Client: What is the starting design, and how does it sit on its target?

The target, a sigma-70 family RNA polymerase sigma factor from an unclassified Bradyrhizobium: MSLNPNDDRKKFATVVAPYLADAHAFARWLTHNRADAEDVVQEACIRAFRALPRFSGPNARAWLLTIVRNTAFTLLRKKRPRLWSALTN

The starting design, a 67-residue minibinder: MTRALFEELREEYIAALERKGRDPEEFEEFIEILMGPPDPDDPDSPPDPEDREIALAILIRQLRELQ

Consultant: The binder has three helices. Its second lies against target Phe26 and Trp29, the following loop runs past target Trp63, Arg69 and Asn70, and its third covers target Leu30, Phe73 and Arg77. All structures and binding effects here are computed and would need testing in the laboratory. Each mutant is compared with the template, meaning the best design so far.

Client: Does Tyr13→Glu/Leu34→Lys/Glu65→Gln make it a weaker binder?

Consultant: Yes, far weaker by prediction, with no reliable placement on the target. In the template, Tyr13 hydrogen-bonds to and rests against target Trp29, Leu34 contacts target Trp29 and Phe73, and Glu65 lies against target His32. Bringing charges into that aromatic patch is probably costly, though no single mutation can be blamed.

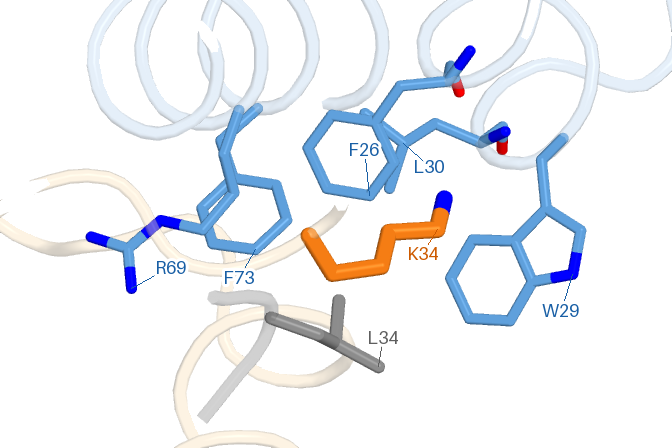
Leu34→Lys laid onto the template's pose near target Trp29 and Phe73, with the old side chain gray, the new one orange and target residues blue. Dashes in these pictures mark polar contacts in a single prediction; the text follows the consensus of the predictions, so the two can differ.

Client: Would Glu50→Tyr/Ala57→Ser bind more weakly than the template, or more strongly?

Consultant: Probably neither; the predictions are roughly equal. Position 50 trades a salt bridge with target Arg77 for ring packing against Arg77 and Trp84, which may compensate. Ala57 only grazes target Leu83, and serine makes no lasting contact. The template stays.

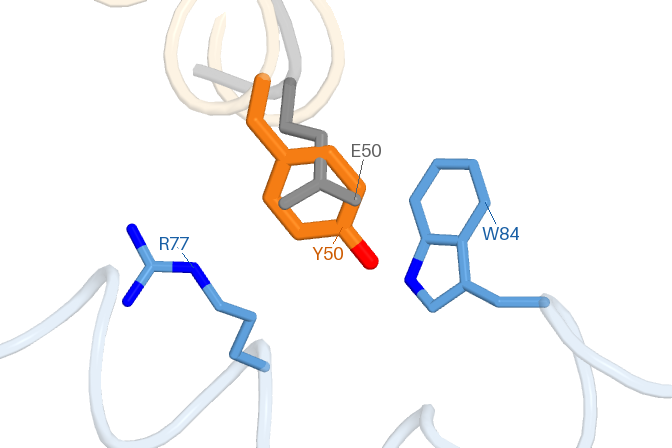
Glu50→Tyr beside target Arg77 and Trp84.

Client: What happens to binding with Glu18→Arg/Pro38→Ala?

Consultant: It is predicted to improve, and this mutant becomes the template. Position 38 keeps its backbone hydrogen bond to target Asn70 and adds one to Arg69. Binder Pro37 also bonds to that arginine, and binder Asp41 gains a salt bridge with target Arg54, although the links from binder Leu34 to target Arg69 and binder Glu50 to target Arg77 go. Removing a rigid proline may let the loop settle. Position 18 has no steady contact either way, but its contribution cannot be excluded.

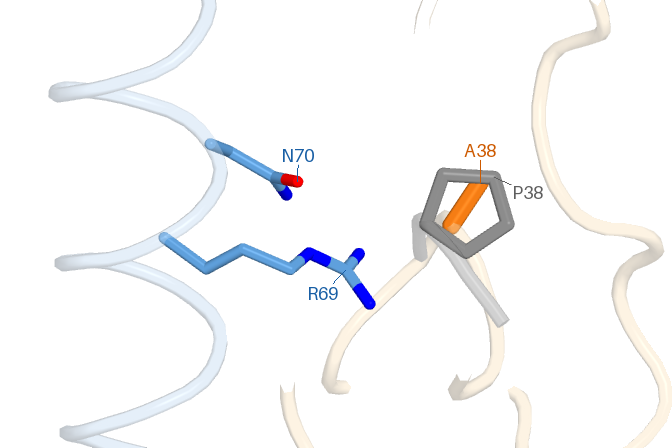
Pro38→Ala beside target Arg69 and Asn70.

Client: How would Phe27→Tyr/Pro40→Val/Asp51→Tyr change engagement with the target?

Consultant: It weakens the modelled engagement, so it is dropped. Position 27 still meets target Trp29, but Val40 reaches only target Trp63, whereas proline also covers Thr66 and Ile67. Tyr51 keeps target Phe73 and adds Asn70, giving up the salt bridge to Arg77. Binder Ala38 and Asp41 lose hydrogen bonds to target Arg69 and Trp63 respectively, suggesting a loosened loop.

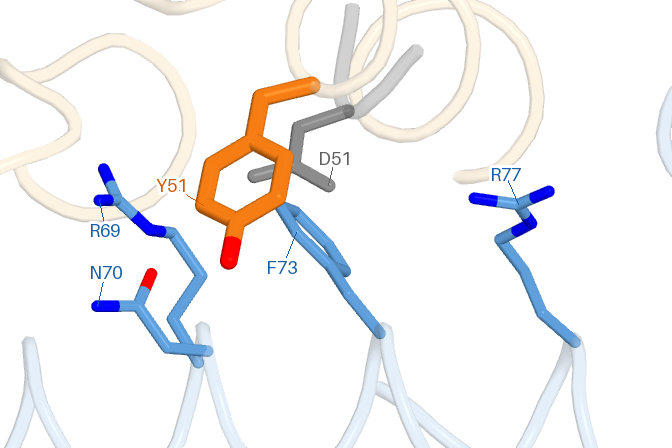
Asp51→Tyr among target Asn70, Phe73 and Arg77.

Client: Does Pro47→Leu/Asp51→Gln/Glu65→Gln weaken binding?

Consultant: No, the prediction is stronger, and this becomes the template. Leu47 brushes target Arg69 and Phe73, where proline has no steady contact, and Gln65 lies against target His32 as glutamate does. Gln51 keeps target Phe73 but loses the salt bridge to Arg77, which binder Glu50 takes up. Binder Ala55 also meets target Phe73. Perhaps a neutral position 51 suits that ring while its neighbor handles the charge, but the three mutations share the credit.

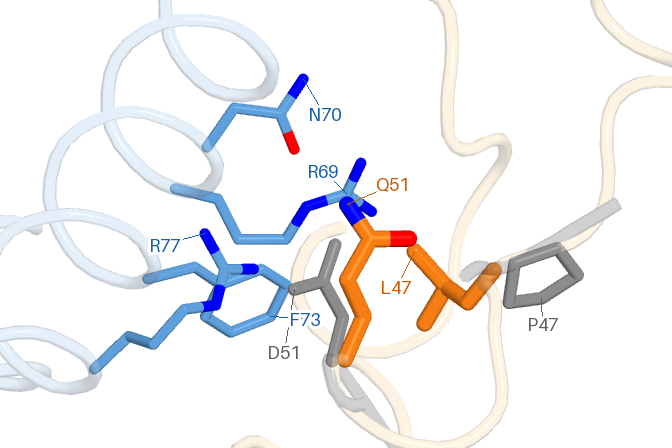
Asp51→Gln and Pro47→Leu near target Arg69, Phe73 and Arg77.

Client: Would Gly36→Glu/Ala38→Trp/Ile58→Tyr bind more weakly or more strongly?

Consultant: Much more weakly, most likely, as no dependable complex is predicted. The template's Gly36 and Ala38 offer their backbone to target Arg69, and Ile58 fits against target Leu30 and Leu76. Every replacement is larger, so crowding is plausible, as is loss of the loop shape glycine allows.

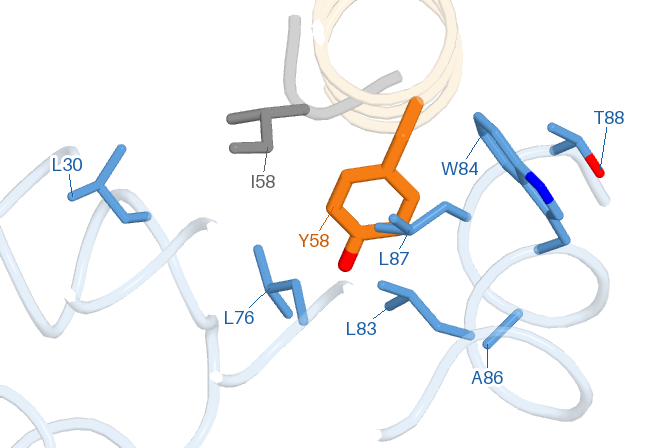
Ile58→Tyr laid onto the template's pose near target Leu30 and Leu76.

Client: What happens when the binder carries Phe30→His/Ser45→Ala?

Consultant: Predicted binding stays level, leaving the template in place. His30 keeps phenylalanine's contacts with target Phe26 and Trp29 but misses Ala25, so a smaller, more polar ring seems sufficient. Position 45 makes no steady contact before or after, and binder Ala38 loses its bond to target Arg69.

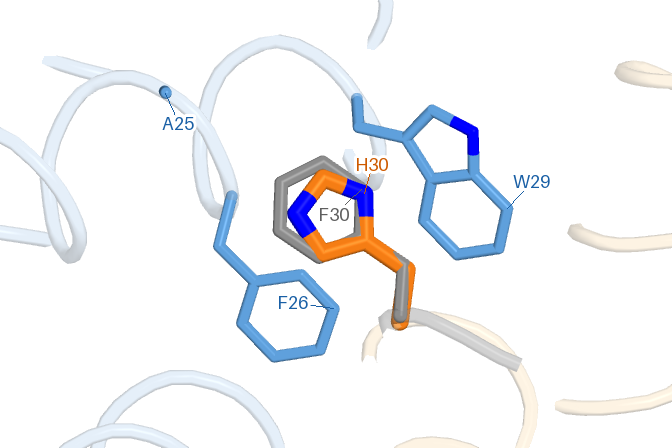
Phe30→His beside target Ala25, Phe26 and Trp29.

Client: How would Phe30→His/Ile54→Leu alter engagement?

Consultant: The computed engagement is about unchanged. His30 again holds target Phe26 and Trp29. Ile54 touches target Phe73, Leu76 and Arg77, while leucine keeps only Phe73, and binder Ala55 slips off that ring. Hydrophobic cover of target Phe73 may be what position 54 mainly supplies.

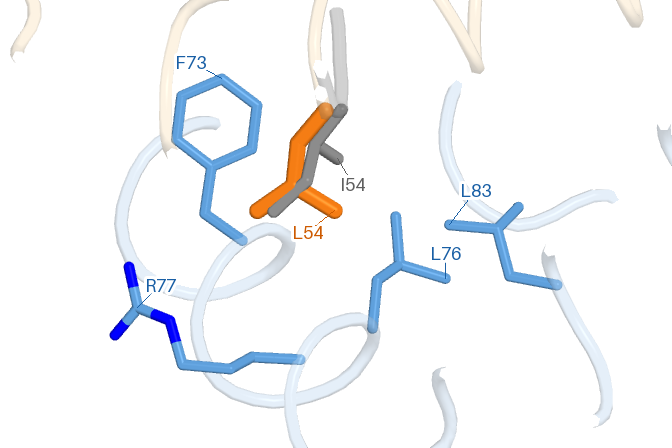
Ile54→Leu near target Phe73, Leu76 and Arg77.

Client: Does Ile31→Val/Met35→Phe make a weaker binder?

Consultant: Not weaker, just equivalent in the prediction. Valine, though shorter, still reaches target Trp29, and position 35 only skims target Arg69 as either residue. Binder Glu50 loses the salt bridge it makes to target Arg80 in the template, at no evident cost.

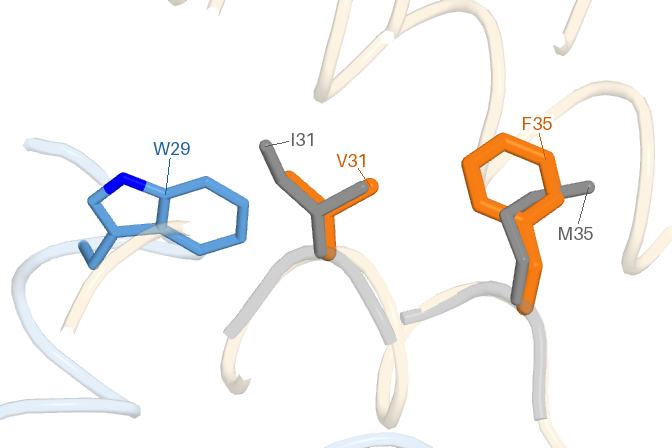
Ile31→Val and Met35→Phe, shown with target Trp29.

Client: Would Tyr13→His/Gln51→Glu be weaker or stronger than the template?

Consultant: Weaker, the modelling suggests. His13 hardly reaches target Trp29, losing tyrosine's packing and hydrogen bond, and binder Gln62 loses a hydrogen bond to the same tryptophan. Glu51 remains against target Phe73, now charged and without a salt bridge. Either could hurt, and new contacts from binder Leu34 to target Arg69 and binder Ile54 to target Trp84 apparently fail to compensate.

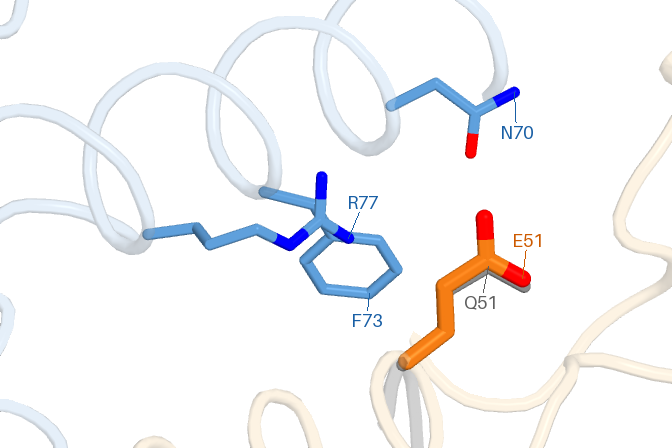
Gln51→Glu near target Asn70, Phe73 and Arg77.

Client: What does Phe30→His/Pro46→Val do to binding?

Consultant: It is expected to stay level. Histidine once more keeps target Phe26 and Trp29 without Ala25, supporting the idea that either ring serves. Position 46 has no lasting contact as proline or valine, while binder Leu47 settles against target Phe73. Neither mutation is kept.

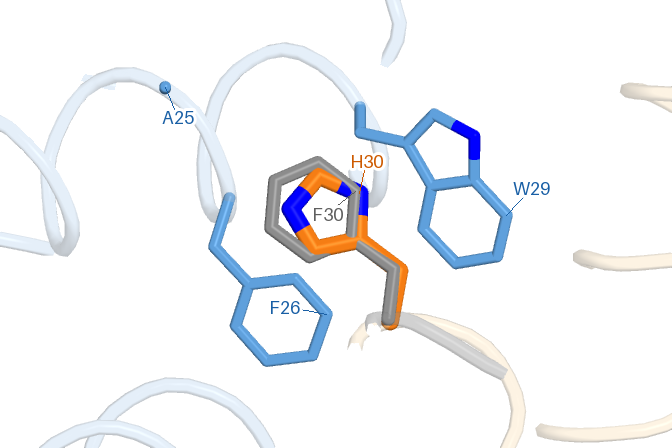
Phe30→His with target Ala25, Phe26 and Trp29.

Client: How would Ile33→Leu/Leu47→Phe affect engagement?

Consultant: It weakens the predicted engagement. Leu33 retains target Phe26, Leu65 and the backbone bond to Arg69, but loses Ala62, hinting that isoleucine's branching fits better. Phe47 makes fuller contact with target Phe73 than leucine does, yet the links from binder Ala38 to target Arg69 and binder Glu50 to target Arg80 disappear. Both also vanish separately in neutral mutants, so the cause is uncertain.

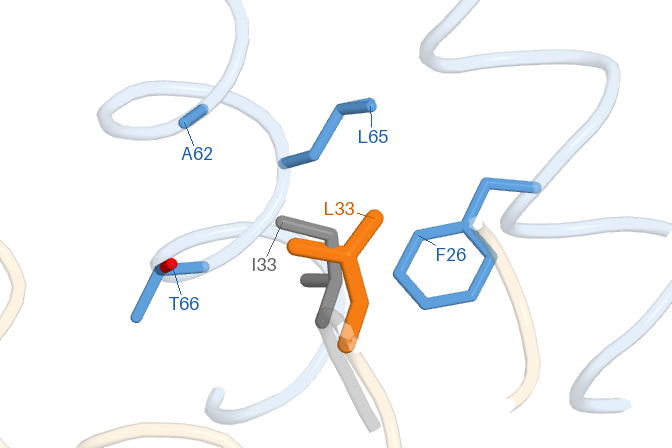
Ile33→Leu among target Phe26, Ala62 and Leu65.

Client: Does Leu34→Phe/Ala57→Glu/Gln62→Val make the binder weaker?

Consultant: Yes, far weaker in the prediction. Phe34 keeps target Trp29 and gains Leu30 and a backbone bond to Arg69, but leaves Phe73. Glu57 swaps contact with target Trp84 for a salt bridge to Arg80, which binder Glu50 loses. Val62 still touches target Trp29 but cannot reproduce glutamine's hydrogen bonds to its ring and backbone. That loss and the altered fit at 34 are both plausible causes.

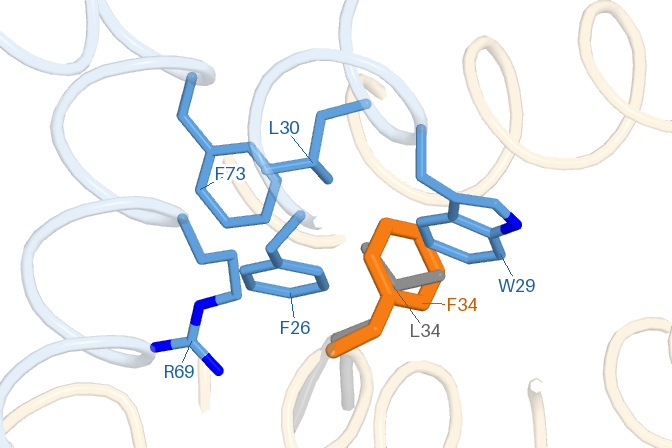
Leu34→Phe among target Trp29, Leu30, Arg69 and Phe73.

Client: Would Ile31→Val/Ile54→Leu bind more weakly or more strongly?

Consultant: Probably neither; the computed binding is about equal. Val31 stays on target Trp29, and Leu54 keeps target Phe73 while losing Leu76 and Arg77. The contacts of binder Ala55 with target Phe73 and binder Glu50 with target Arg80 lapse. These conservative swaps appear tolerable together too.

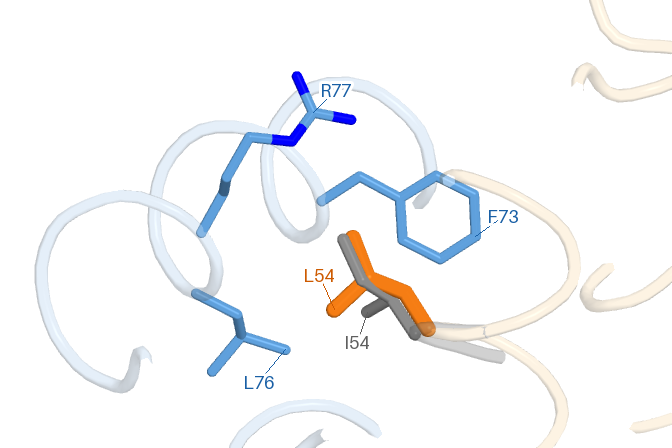
Ile54→Leu beside target Phe73, Leu76 and Arg77.

Client: What happens to binding with Glu53→Leu/Ile54→Val?

Consultant: It stays level in the modelling. Leu53 reaches target Thr88, where glutamate has no steady partner. Val54 keeps target Phe73 and exchanges Leu76 and Arg77 for Trp84 and Leu87. Binder Leu34 leaves target Phe73, and binder Glu50 gains target Thr88 while losing its Arg77 packing and Arg80 salt bridge. Gains and losses seem to cancel.

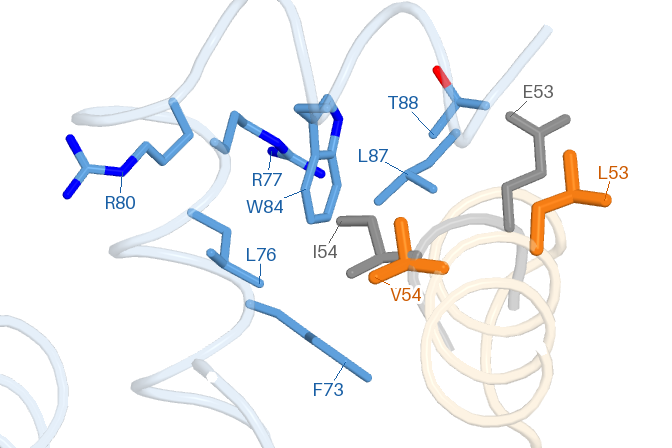
Ile54→Val and Glu53→Leu near target Phe73, Trp84, Leu87 and Thr88.

Client: How would Leu34→His/Ile60→Asn change engagement?

Consultant: It greatly weakens the predicted engagement, and the binder shifts position. His34 meets target Phe26 and bonds through its backbone to Arg69, abandoning Trp29 and Phe73. Binder Tyr13 and Phe27 also come off target Trp29, while binder Glu29 gains contacts around target Arg61. Ile60 merely grazes target Leu87 and asparagine has no steady contact, so position 34 is the likelier cause, though it is not isolated.

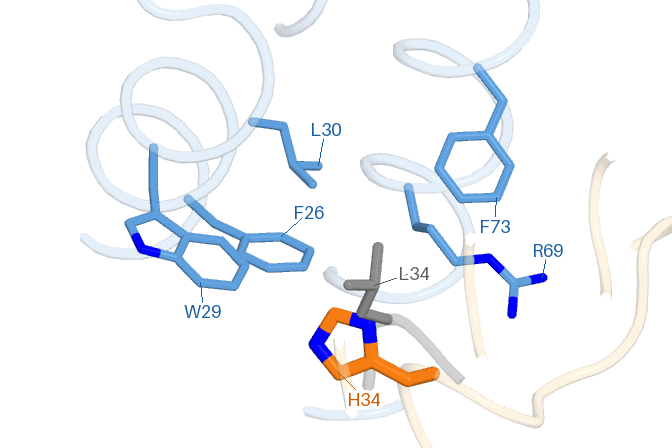
Leu34→His among target Phe26, Trp29, Arg69 and Phe73.

Client: Which design comes out best overall?

Consultant: The one carrying Glu18→Arg/Pro38→Ala/Pro47→Leu/Asp51→Gln/Glu65→Gln. It is predicted to bind better than the starting design, with a confidently modelled interface.

Its sequence: MTRALFEELREEYIAALRRKGRDPEEFEEFIEILMGPADPDDPDSPLDPEQREIALAILIRQLRQLQ

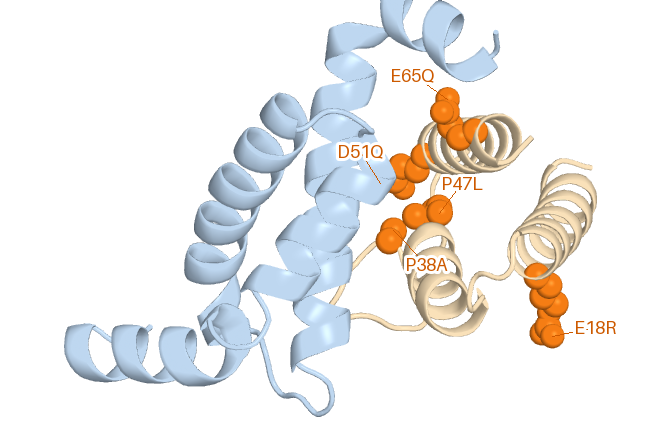
The final complex, with the target pale blue, the binder pale orange and side chains that differ from the start as orange spheres.

Client: What does this target want from a binder?

Consultant: The predictions favor enclosing target Trp29 with binder Phe27, Phe30, Ile31 and Leu34, plus hydrogen bonds from Tyr13 and Gln62. Leu34 also reaches target Phe73, and every mutant replacing it, whether with a charged, polar or larger aromatic residue, fares far worse, though always alongside other mutations. Binder Ile33 and Ile58 supply branched hydrophobic side chains for the neighboring surfaces.

In the binder's loop, they favor small residues at 36 and 38, with the backbone available to target Arg69 and Asn70, then Pro40 against target Trp63 and Asp41 paired with target Arg54. In the third helix, they favor neutral Gln51 and an aliphatic residue at 54 against target Phe73, with Glu50 near target Arg77.

There is predicted latitude for histidine at binder position 30, valine at 31, and leucine or valine at 54. The predictions argue against adding charge beside target Trp29, removing its hydrogen-bond partners, or crowding binder positions 36, 38 and 58.